# Mutating a minibinder against a bacterial HPr family phosphocarrier protein

Target, the HPr family protein: MSKIEKDIVVMNKKGLHARPAVLFVQMADKFDVAVTIAKGEEQINGKSIMALLMLGAQYKTPLRVTIDGEDAQRAADAIEEFFAKQEEDLTP

Starting 70-residue minibinder: SPNETPAERRARMLAIARPVLREVVPEVKEIQRSGSDRSVARALEAVLREMVEKYPEVAGEVRRRMAADD

The predicted pose of the binder on its target:
Amino acid sequence: MSKIEKDIVVMNKKGLHARPAVLFVQMADKFDVAVTIAKGEEQINGKSIMALLMLGAQYKTPLRVTIDGEDAQRAADAIEEFFAKQEEDLTP
Amino acid sequence: SPNETPAERRARMLAIARPVLREVVPEVKEIQRSGSDRSVARALEAVLREMVEKYPEVAGEVRRRMAADD
């Protein structure tokens, strides 16, 4: 088991809205990890679409992502790649 | 807050939900119409159900937006 923390910036110019929130959770669910996302003082379950939408992360919002579990490094790499993409580059 | 009236809670929940619903409901309708990203639409429909279960105060707003003509 391992725990990884990453400082990530939302680079999708449309922000972490409905479609990317779903796609993020669908991607994260492939890994045997717990994902926690913090925006300032607010901390949420990164595998909850509703929590992501309520968080309301806009373009260039800094996030701290904590990944804990068996797949931590693989999940961290995928998560970093996800947040680097624009809307048109996100696929199911 | 522990001292919040039911009317104050309803107003607060509607204010929180409105921006999210403004984004989610059109996306569901668009995906259902286009036929692509169907797993995304199903996930967002589940979010709407979760919102109503957790915040029953917004059920009417969710229903109105889903029924509205685009």
């Amino acid at each position: 088991m391992s725990k990884i923390e990453k400082d990530i910036v939302v680079m999708n110019k449309k922000g972490l809205h409905a479609r990317p929130a779903v796609l993020f959770v669908q991607m994260a669910d492939k890994f045997d990890v717990a994902v926690t996302i913090a925006k300032g003082e607010e901390q949420i379950n990164g595998k909850s679409i509703m929590a992501l939408l309520m968080l309301g992360a806009q373009y260039k919002t800094p996030l701290r992502v904590t990944i804990d579990g068996e797949d931590a490094q693989r999940a961290a790499d995928a998560i970093e790649e996800f947040f680097a993409k624009q809307e048109e580059d996100l696929t199911p | 807050s522990p001292n919040e009236t039911p009317a104050e809670r309803r107003a607060r929940m509607l204010a929180i939900a409105r921006p999210v619903l403004r984004e989610v409901v059109p996306e569901v309708k668009e995906i259902q119409r286009s036929g692509s990203d169907r797993s995304v639409a199903r996930a967002l429909e589940a979010v709407l159900r979760e919102m109503v279960e957790k915040y029953p105060e917004v059920a009417g707003e969710v229903r109105r937006r889903m029924a509205a003509d685009d």

The site was a largely helical, hydrophobic surface of the target, formed by Ala18, Val22, Ile49, Met50, Leu53 and Met54, with His17, Arg19 and Glu42 offering polar partners. The binder covered it with two helices, the first contributing Ile16, Val20, Glu23 and Glu27, and the second Val40, Ala43, Leu44, Val47, Glu50 and Met51. From its loops, Asp37 formed a salt bridge with target Arg19, and Tyr55 lay against target Met50.

All structures and binding outcomes here were computed, not measured. Below, residues belong to the binder unless marked as the target's.

1. Glu23Asp with Glu50Asp came out level with the starting design in the prediction. Both mutations kept the charge but shortened the side chain, so Asp23 only grazed target His17 and Ala18, and Asp50 let go of target Met50. Neither original contact seemed to matter much here, and the baseline stayed.

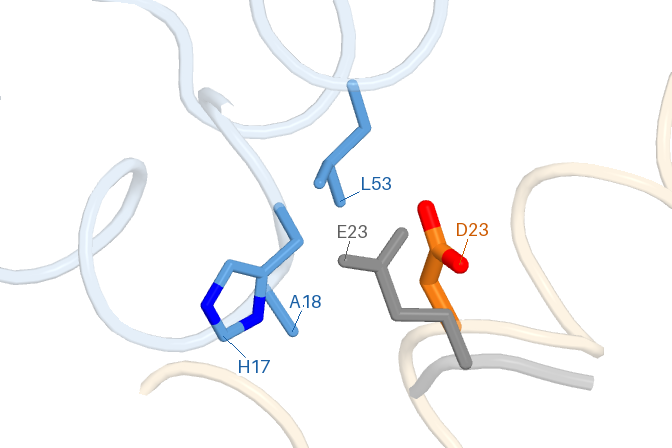
Glu23Asp, with the old side chain in gray, the new one in orange, and target His17, Ala18 and Leu53 in blue. In every panel, a dashed line is a polar contact in that particular model; the text follows the consensus of the predictions, so the two can differ.

2. Ile16Arg with Asp69Asn outperformed the starting design in silico and became the baseline. Arg16 kept the isoleucine's contact with target Met54 and added a salt bridge to target Glu42, as its aliphatic stem and charged tip allow. Met13 also met target Met54, and Glu27 gained a hydrogen bond to the backbone of target Arg19. Loop position 69 made no lasting contact, so Arg16 was the likelier contributor, though it was not tested alone.

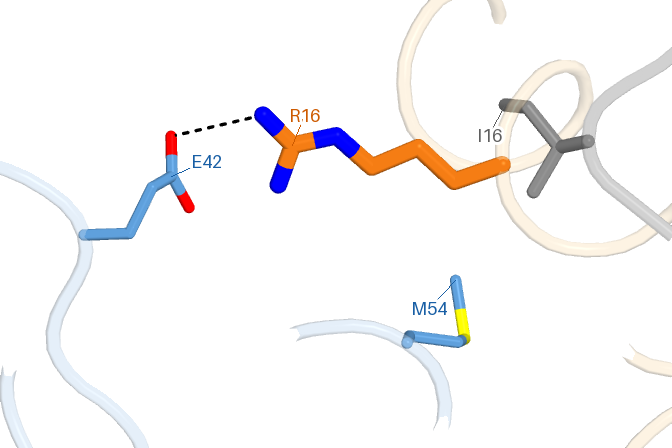
Ile16Arg beside target Glu42 and Met54.

3. Arg16Ile with Lys54Ser was predicted to bind far worse than the baseline. Ile16 still touched target Met54, but the salt bridge went, along with the new Met13 and Glu27 contacts. Ser54 gave up only a glancing contact with target Met50, which pointed tentatively to position 16.

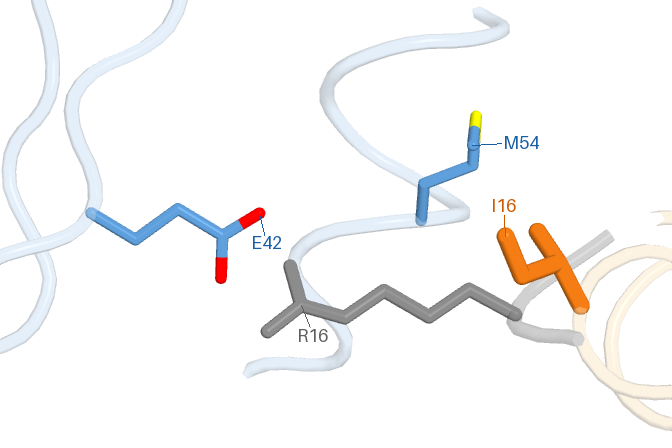
Arg16Ile with target Glu42 and Met54.

4. Ala43Trp with Leu44Gly came out far behind in the prediction. The tryptophan spread from target Val22 onto target Ala18 and Ile49, but Gly44 lost the leucine's hold on target Ala18 and Val22, and Met13 and Glu27 lost contacts too. Glycine may have left a cavity and loosened the second helix.

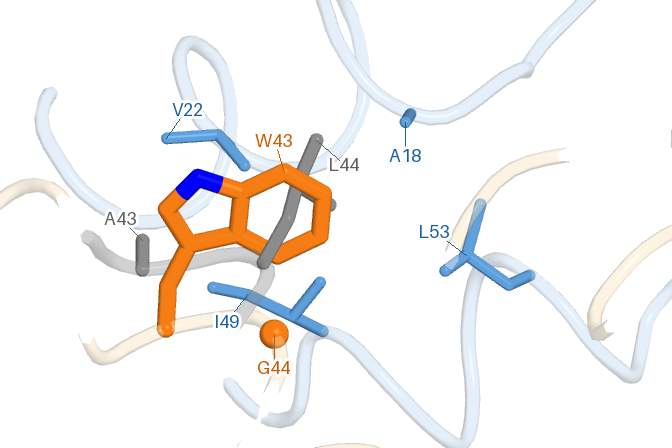
Ala43Trp and Leu44Gly against target Ala18, Val22, Ile49 and Leu53.

5. Arg16Val with Leu44Ile underperformed heavily in silico. Val16 stayed against target Met54 but could not pair with target Glu42, while Ile44 kept the leucine's partners. The missing bridge could have been responsible, as could placing β-branched residues in both helices.

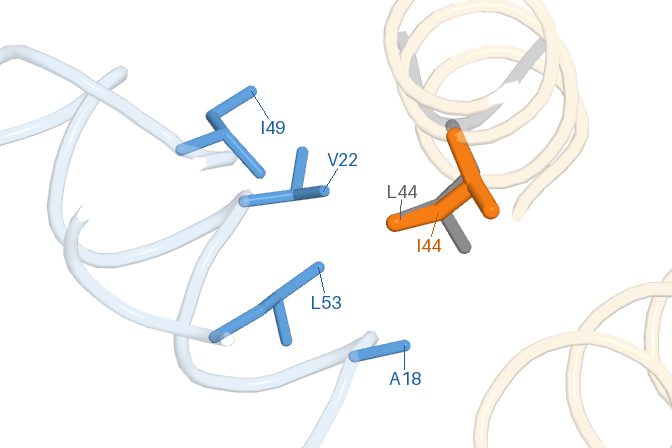
Leu44Ile among target Ala18, Val22, Ile49 and Leu53.

6. Arg16Ile with Glu27Leu was predicted to bind much worse. The bridge to target Glu42 disappeared again. Leu27 rested on target Ala18 and Arg19 but could not replace the glutamate's hydrogen bonds to target His17 and the target Arg19 backbone. The first helix thus lost polar contacts at both positions, and their costs could not be separated.

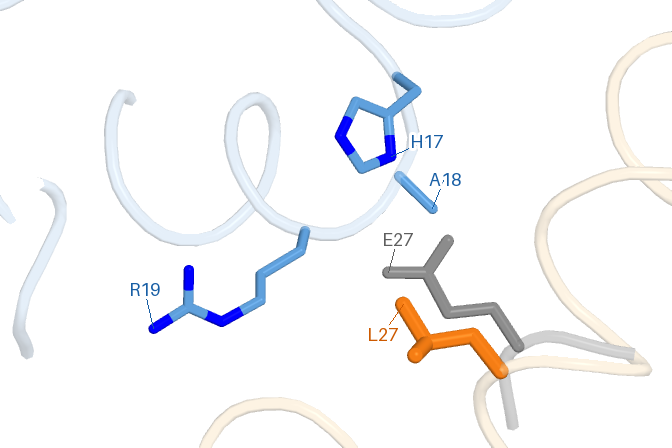
Glu27Leu near target His17, Ala18 and Arg19.

7. Pro26Ala with Met51Leu came out ahead in the prediction, and both were carried into the baseline. Leu51 sat on target Met50, as the methionine had. Position 26 stayed off the target, but removing a proline may have regularized the first helix. Along that helix, Arg16 now hydrogen-bonded to the backbone of target Leu53 and Met54 in place of its salt bridge, Glu23 gained target Ala18, and Glu27 lost its bond to target Arg19.

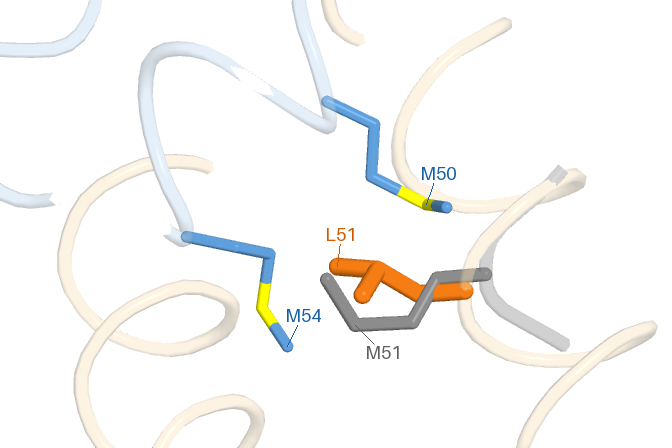
Met51Leu beside target Met50 and Met54.

8. Arg16Thr with Leu51Tyr fell far behind the new baseline in the prediction. Thr16 touched target Met54 without the arginine's backbone hydrogen bonds. Tyr51 extended across target Met50 and Met54, while Val20 and Tyr55 lost the latter, suggesting that the ring crowded its neighbors.

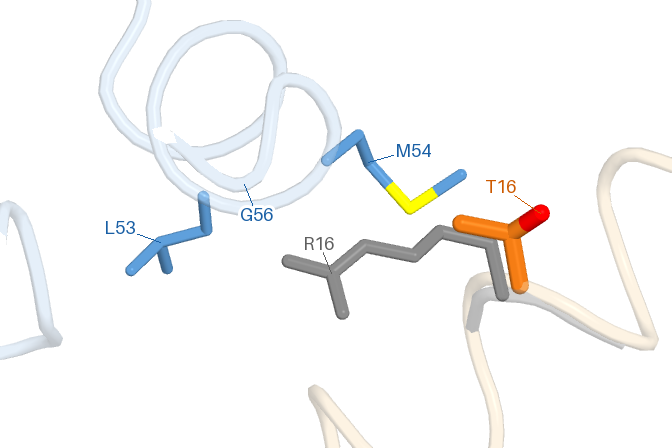
Arg16Thr with target Leu53, Met54 and Gly56.

9. Arg16Ile with Leu51Met left predicted binding about the same, and the baseline was kept. The arginine's hydrogen bonds vanished, but Ile16 held target Met54, and Glu50, Lys54 and Tyr55 joined Met51 around target Met50, perhaps compensating. Arg16 was therefore dispensable in this setting. The variant differed from the start only by Ala26 and Asn69, hinting that removing the proline had mattered.

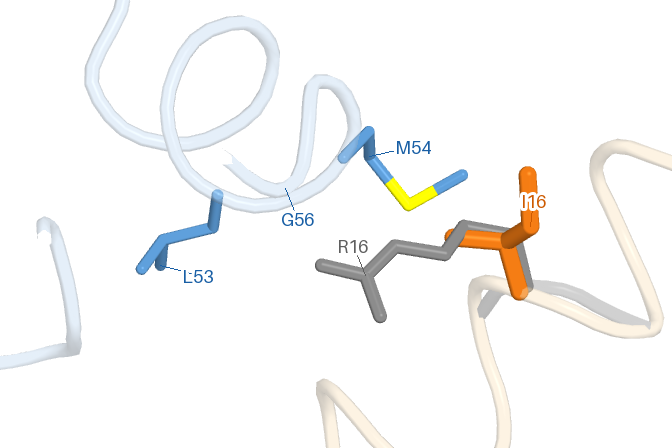
Arg16Ile near target Leu53, Met54 and Gly56.

10. Glu27Lys with Val47Leu underperformed by a wide margin in silico. Position 27 moved from target Ala18 to target Leu53, while Leu47 retained target Ile49 and Met50. The binder shifted on the site, and Arg16 and Ala17 lost contacts. Either the charge reversal or the added bulk might have displaced it.

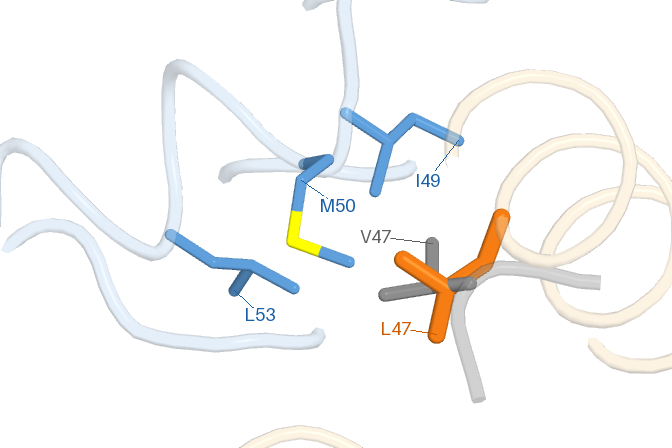
Val47Leu against target Ile49, Met50 and Leu53.

11. With Val20Tyr and Val24Ile, predicted binding was far worse. Tyr20 kept target Leu53 and Met54 and hydrogen-bonded to the backbone of that leucine, which Ile24 also met more fully. Arg16 traded its own bond there for a bridge to target Glu42, and Tyr55 left target Met54. The larger side chains probably disturbed an already close fit.

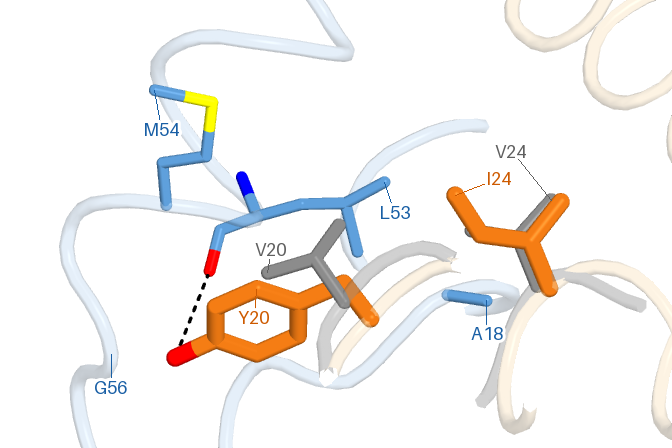
Val20Tyr and Val24Ile with target Ala18, Leu53, Met54 and Gly56.

12. Arg16Phe with Ala17Tyr came out a long way behind in the prediction. Both rings lay against target Met54, but Met13 and Tyr55 lost that residue, and the arginine's hydrogen bonds were gone. Adjacent aromatics may have been too bulky for this patch.

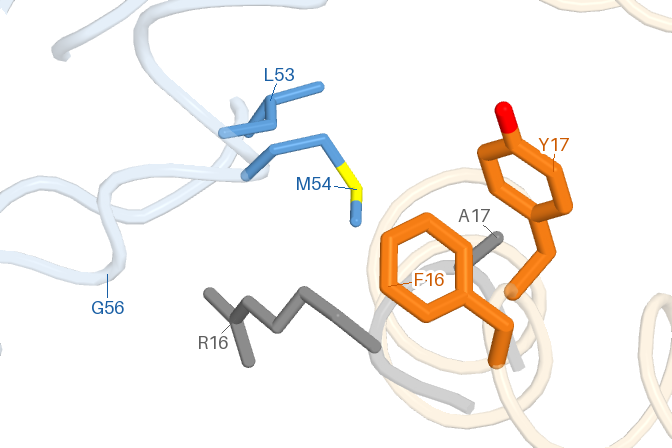
Arg16Phe and Ala17Tyr beside target Leu53, Met54 and Gly56.

13. Arg16Phe with Val20Thr was predicted to bind far worse. Phe16 only brushed target Met54 and offered no side-chain hydrogen bonds. Thr20 kept the valine's partners, target Leu53 and Met54, but set a hydroxyl against them, plausibly at a desolvation cost.

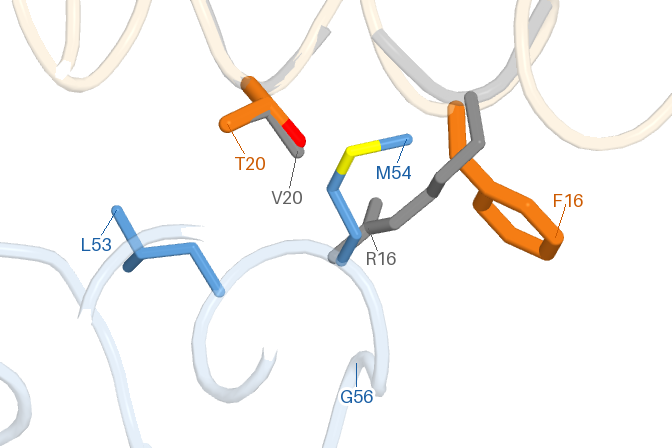
Val20Thr and Arg16Phe near target Leu53, Met54 and Gly56.

14. Asp37Asn with Leu51His underperformed in silico. The loop's salt bridge to target Arg19 became a hydrogen bond from a neutral amide, and a more polar ring replaced the leucine on target Met50. Either could have been costly, and contacts along the first helix rearranged as well.

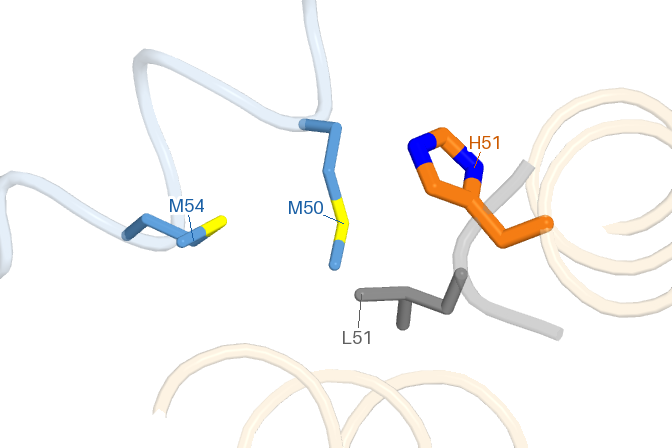
Leu51His with target Met50 and Met54.

15. Ala43Lys with Lys54Asp roughly tied with the baseline in the prediction and was not adopted. Lys43 kept target Val22 and reached target Ile49, presumably through its aliphatic stem, while position 54 still only skimmed target Met50. Both positions appeared tolerant.

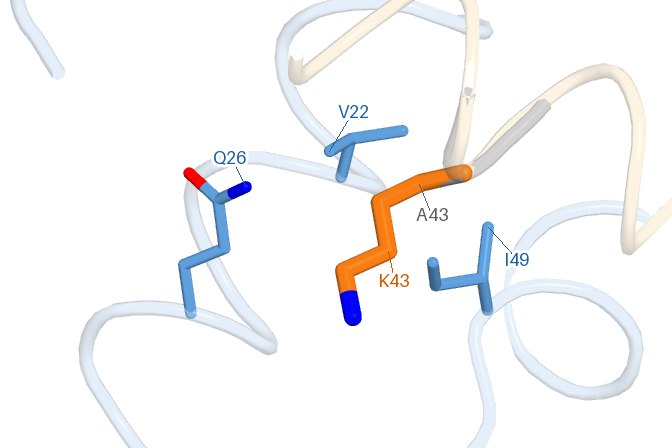
Ala43Lys among target Val22, Gln26 and Ile49.

16. Arg16Thr with Leu51Met performed on a par with the baseline in silico, leaving it in place. Thr16 kept target Met54 without the backbone bonds, Met51 made only light contact, and Glu50 returned to target Met50. This variant differed from variant 8 only at position 51, so tyrosine there, relative to methionine, accounted for that earlier large drop.

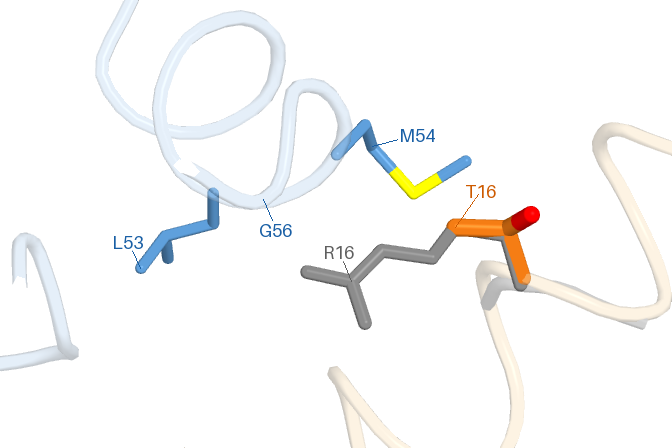
Arg16Thr beside target Leu53, Met54 and Gly56.

17. Glu23Val with Asp37Val was predicted to bind worse. Val23 lost target His17 and the hydrogen bond to the backbone of target Ala18. Val37 gave up the bridge to target Arg19 and merely grazed target Pro92. As in variant 14, this suggested that an acid suited position 37, though neither variant isolated it.

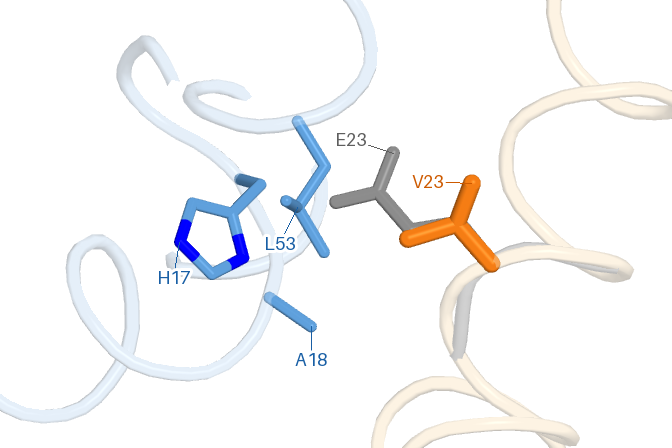
Glu23Val near target His17, Ala18 and Leu53.

18. Glu23Lys with Leu44Phe landed far behind in the prediction. Lys23 still touched target Ala18 but lost the backbone bond and target His17. Phe44 kept target Ala18 and Val22, while Arg16 swapped its bond to target Leu53 for target Glu42. A positive charge near target Arg19, an oversized ring, or both could explain the drop.

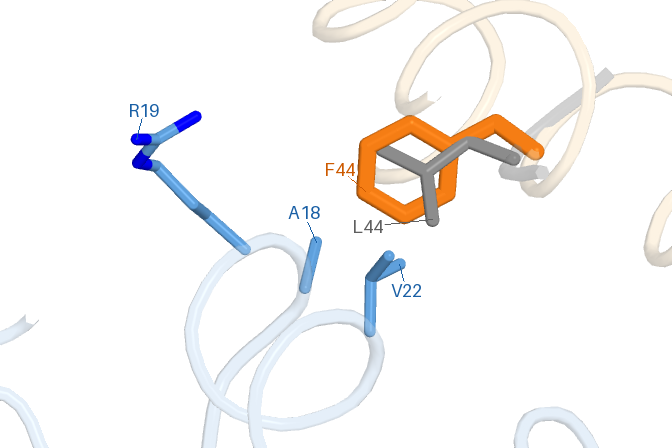
Leu44Phe against target Ala18, Arg19 and Val22.

19. Arg12Trp with Glu27Asp underperformed the baseline in silico. Trp12 lost a marginal contact with target Glu42, and Asp27 stayed on target Ala18. These local changes explained little, although Arg16, Glu23 and Tyr55 also lost contacts.

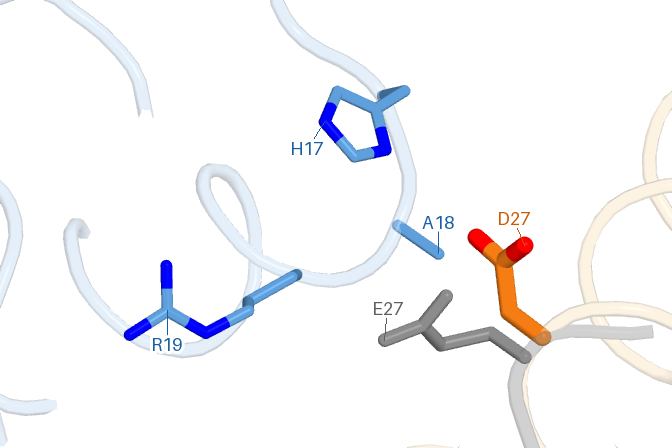
Glu27Asp with target His17, Ala18 and Arg19.

The best design was variant 7, carrying Ile16Arg, Pro26Ala, Met51Leu and Asp69Asn. It was predicted to bind far better than the start, and its interface was modelled with confidence.

Final sequence: SPNETPAERRARMLARARPVLREVVAEVKEIQRSGSDRSVARALEAVLRELVEKYPEVAGEVRRRMAAND

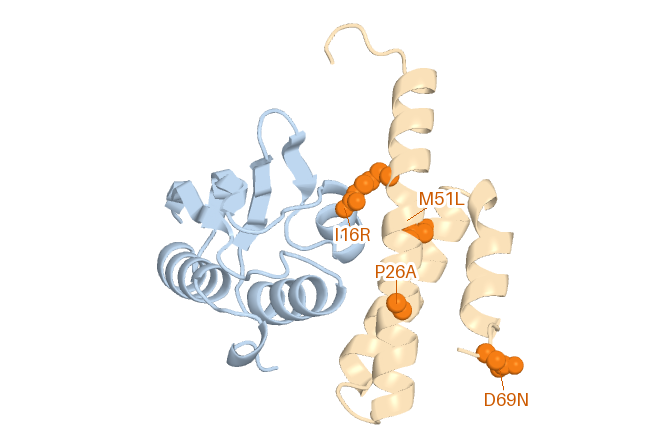
The final complex, with the target in pale blue, the binder in pale orange and side chains that differ from the start as orange spheres.

The predictions favored modestly sized hydrophobic side chains across the center of the site: Met13, Ala17 and Val20 around target Leu53 and Met54; Val40 and Leu44 over target Val22; and Val47 with leucine or methionine at 51 on target Met50. Tyr55 completed the cover of target Met54. Acids were favored at the polar edge, with Glu23 and Glu27 near target His17 and Ala18, and Asp37 opposite target Arg19. Arginine at 16 supplied both packing and polar bonds, but isoleucine or threonine served about as well alongside Ala26 and Met51.

Because mutations came in pairs, most individual preferences remained inferences, the clearest evidence being against tyrosine at 51. With that caution, the predictions favored keeping proline out of position 26 and avoiding aromatics at 16, 17, 20 and 44, glycine at 44, polar groups at 20 and 51, and neutral or positive replacements for the acids at 23, 27 and 37.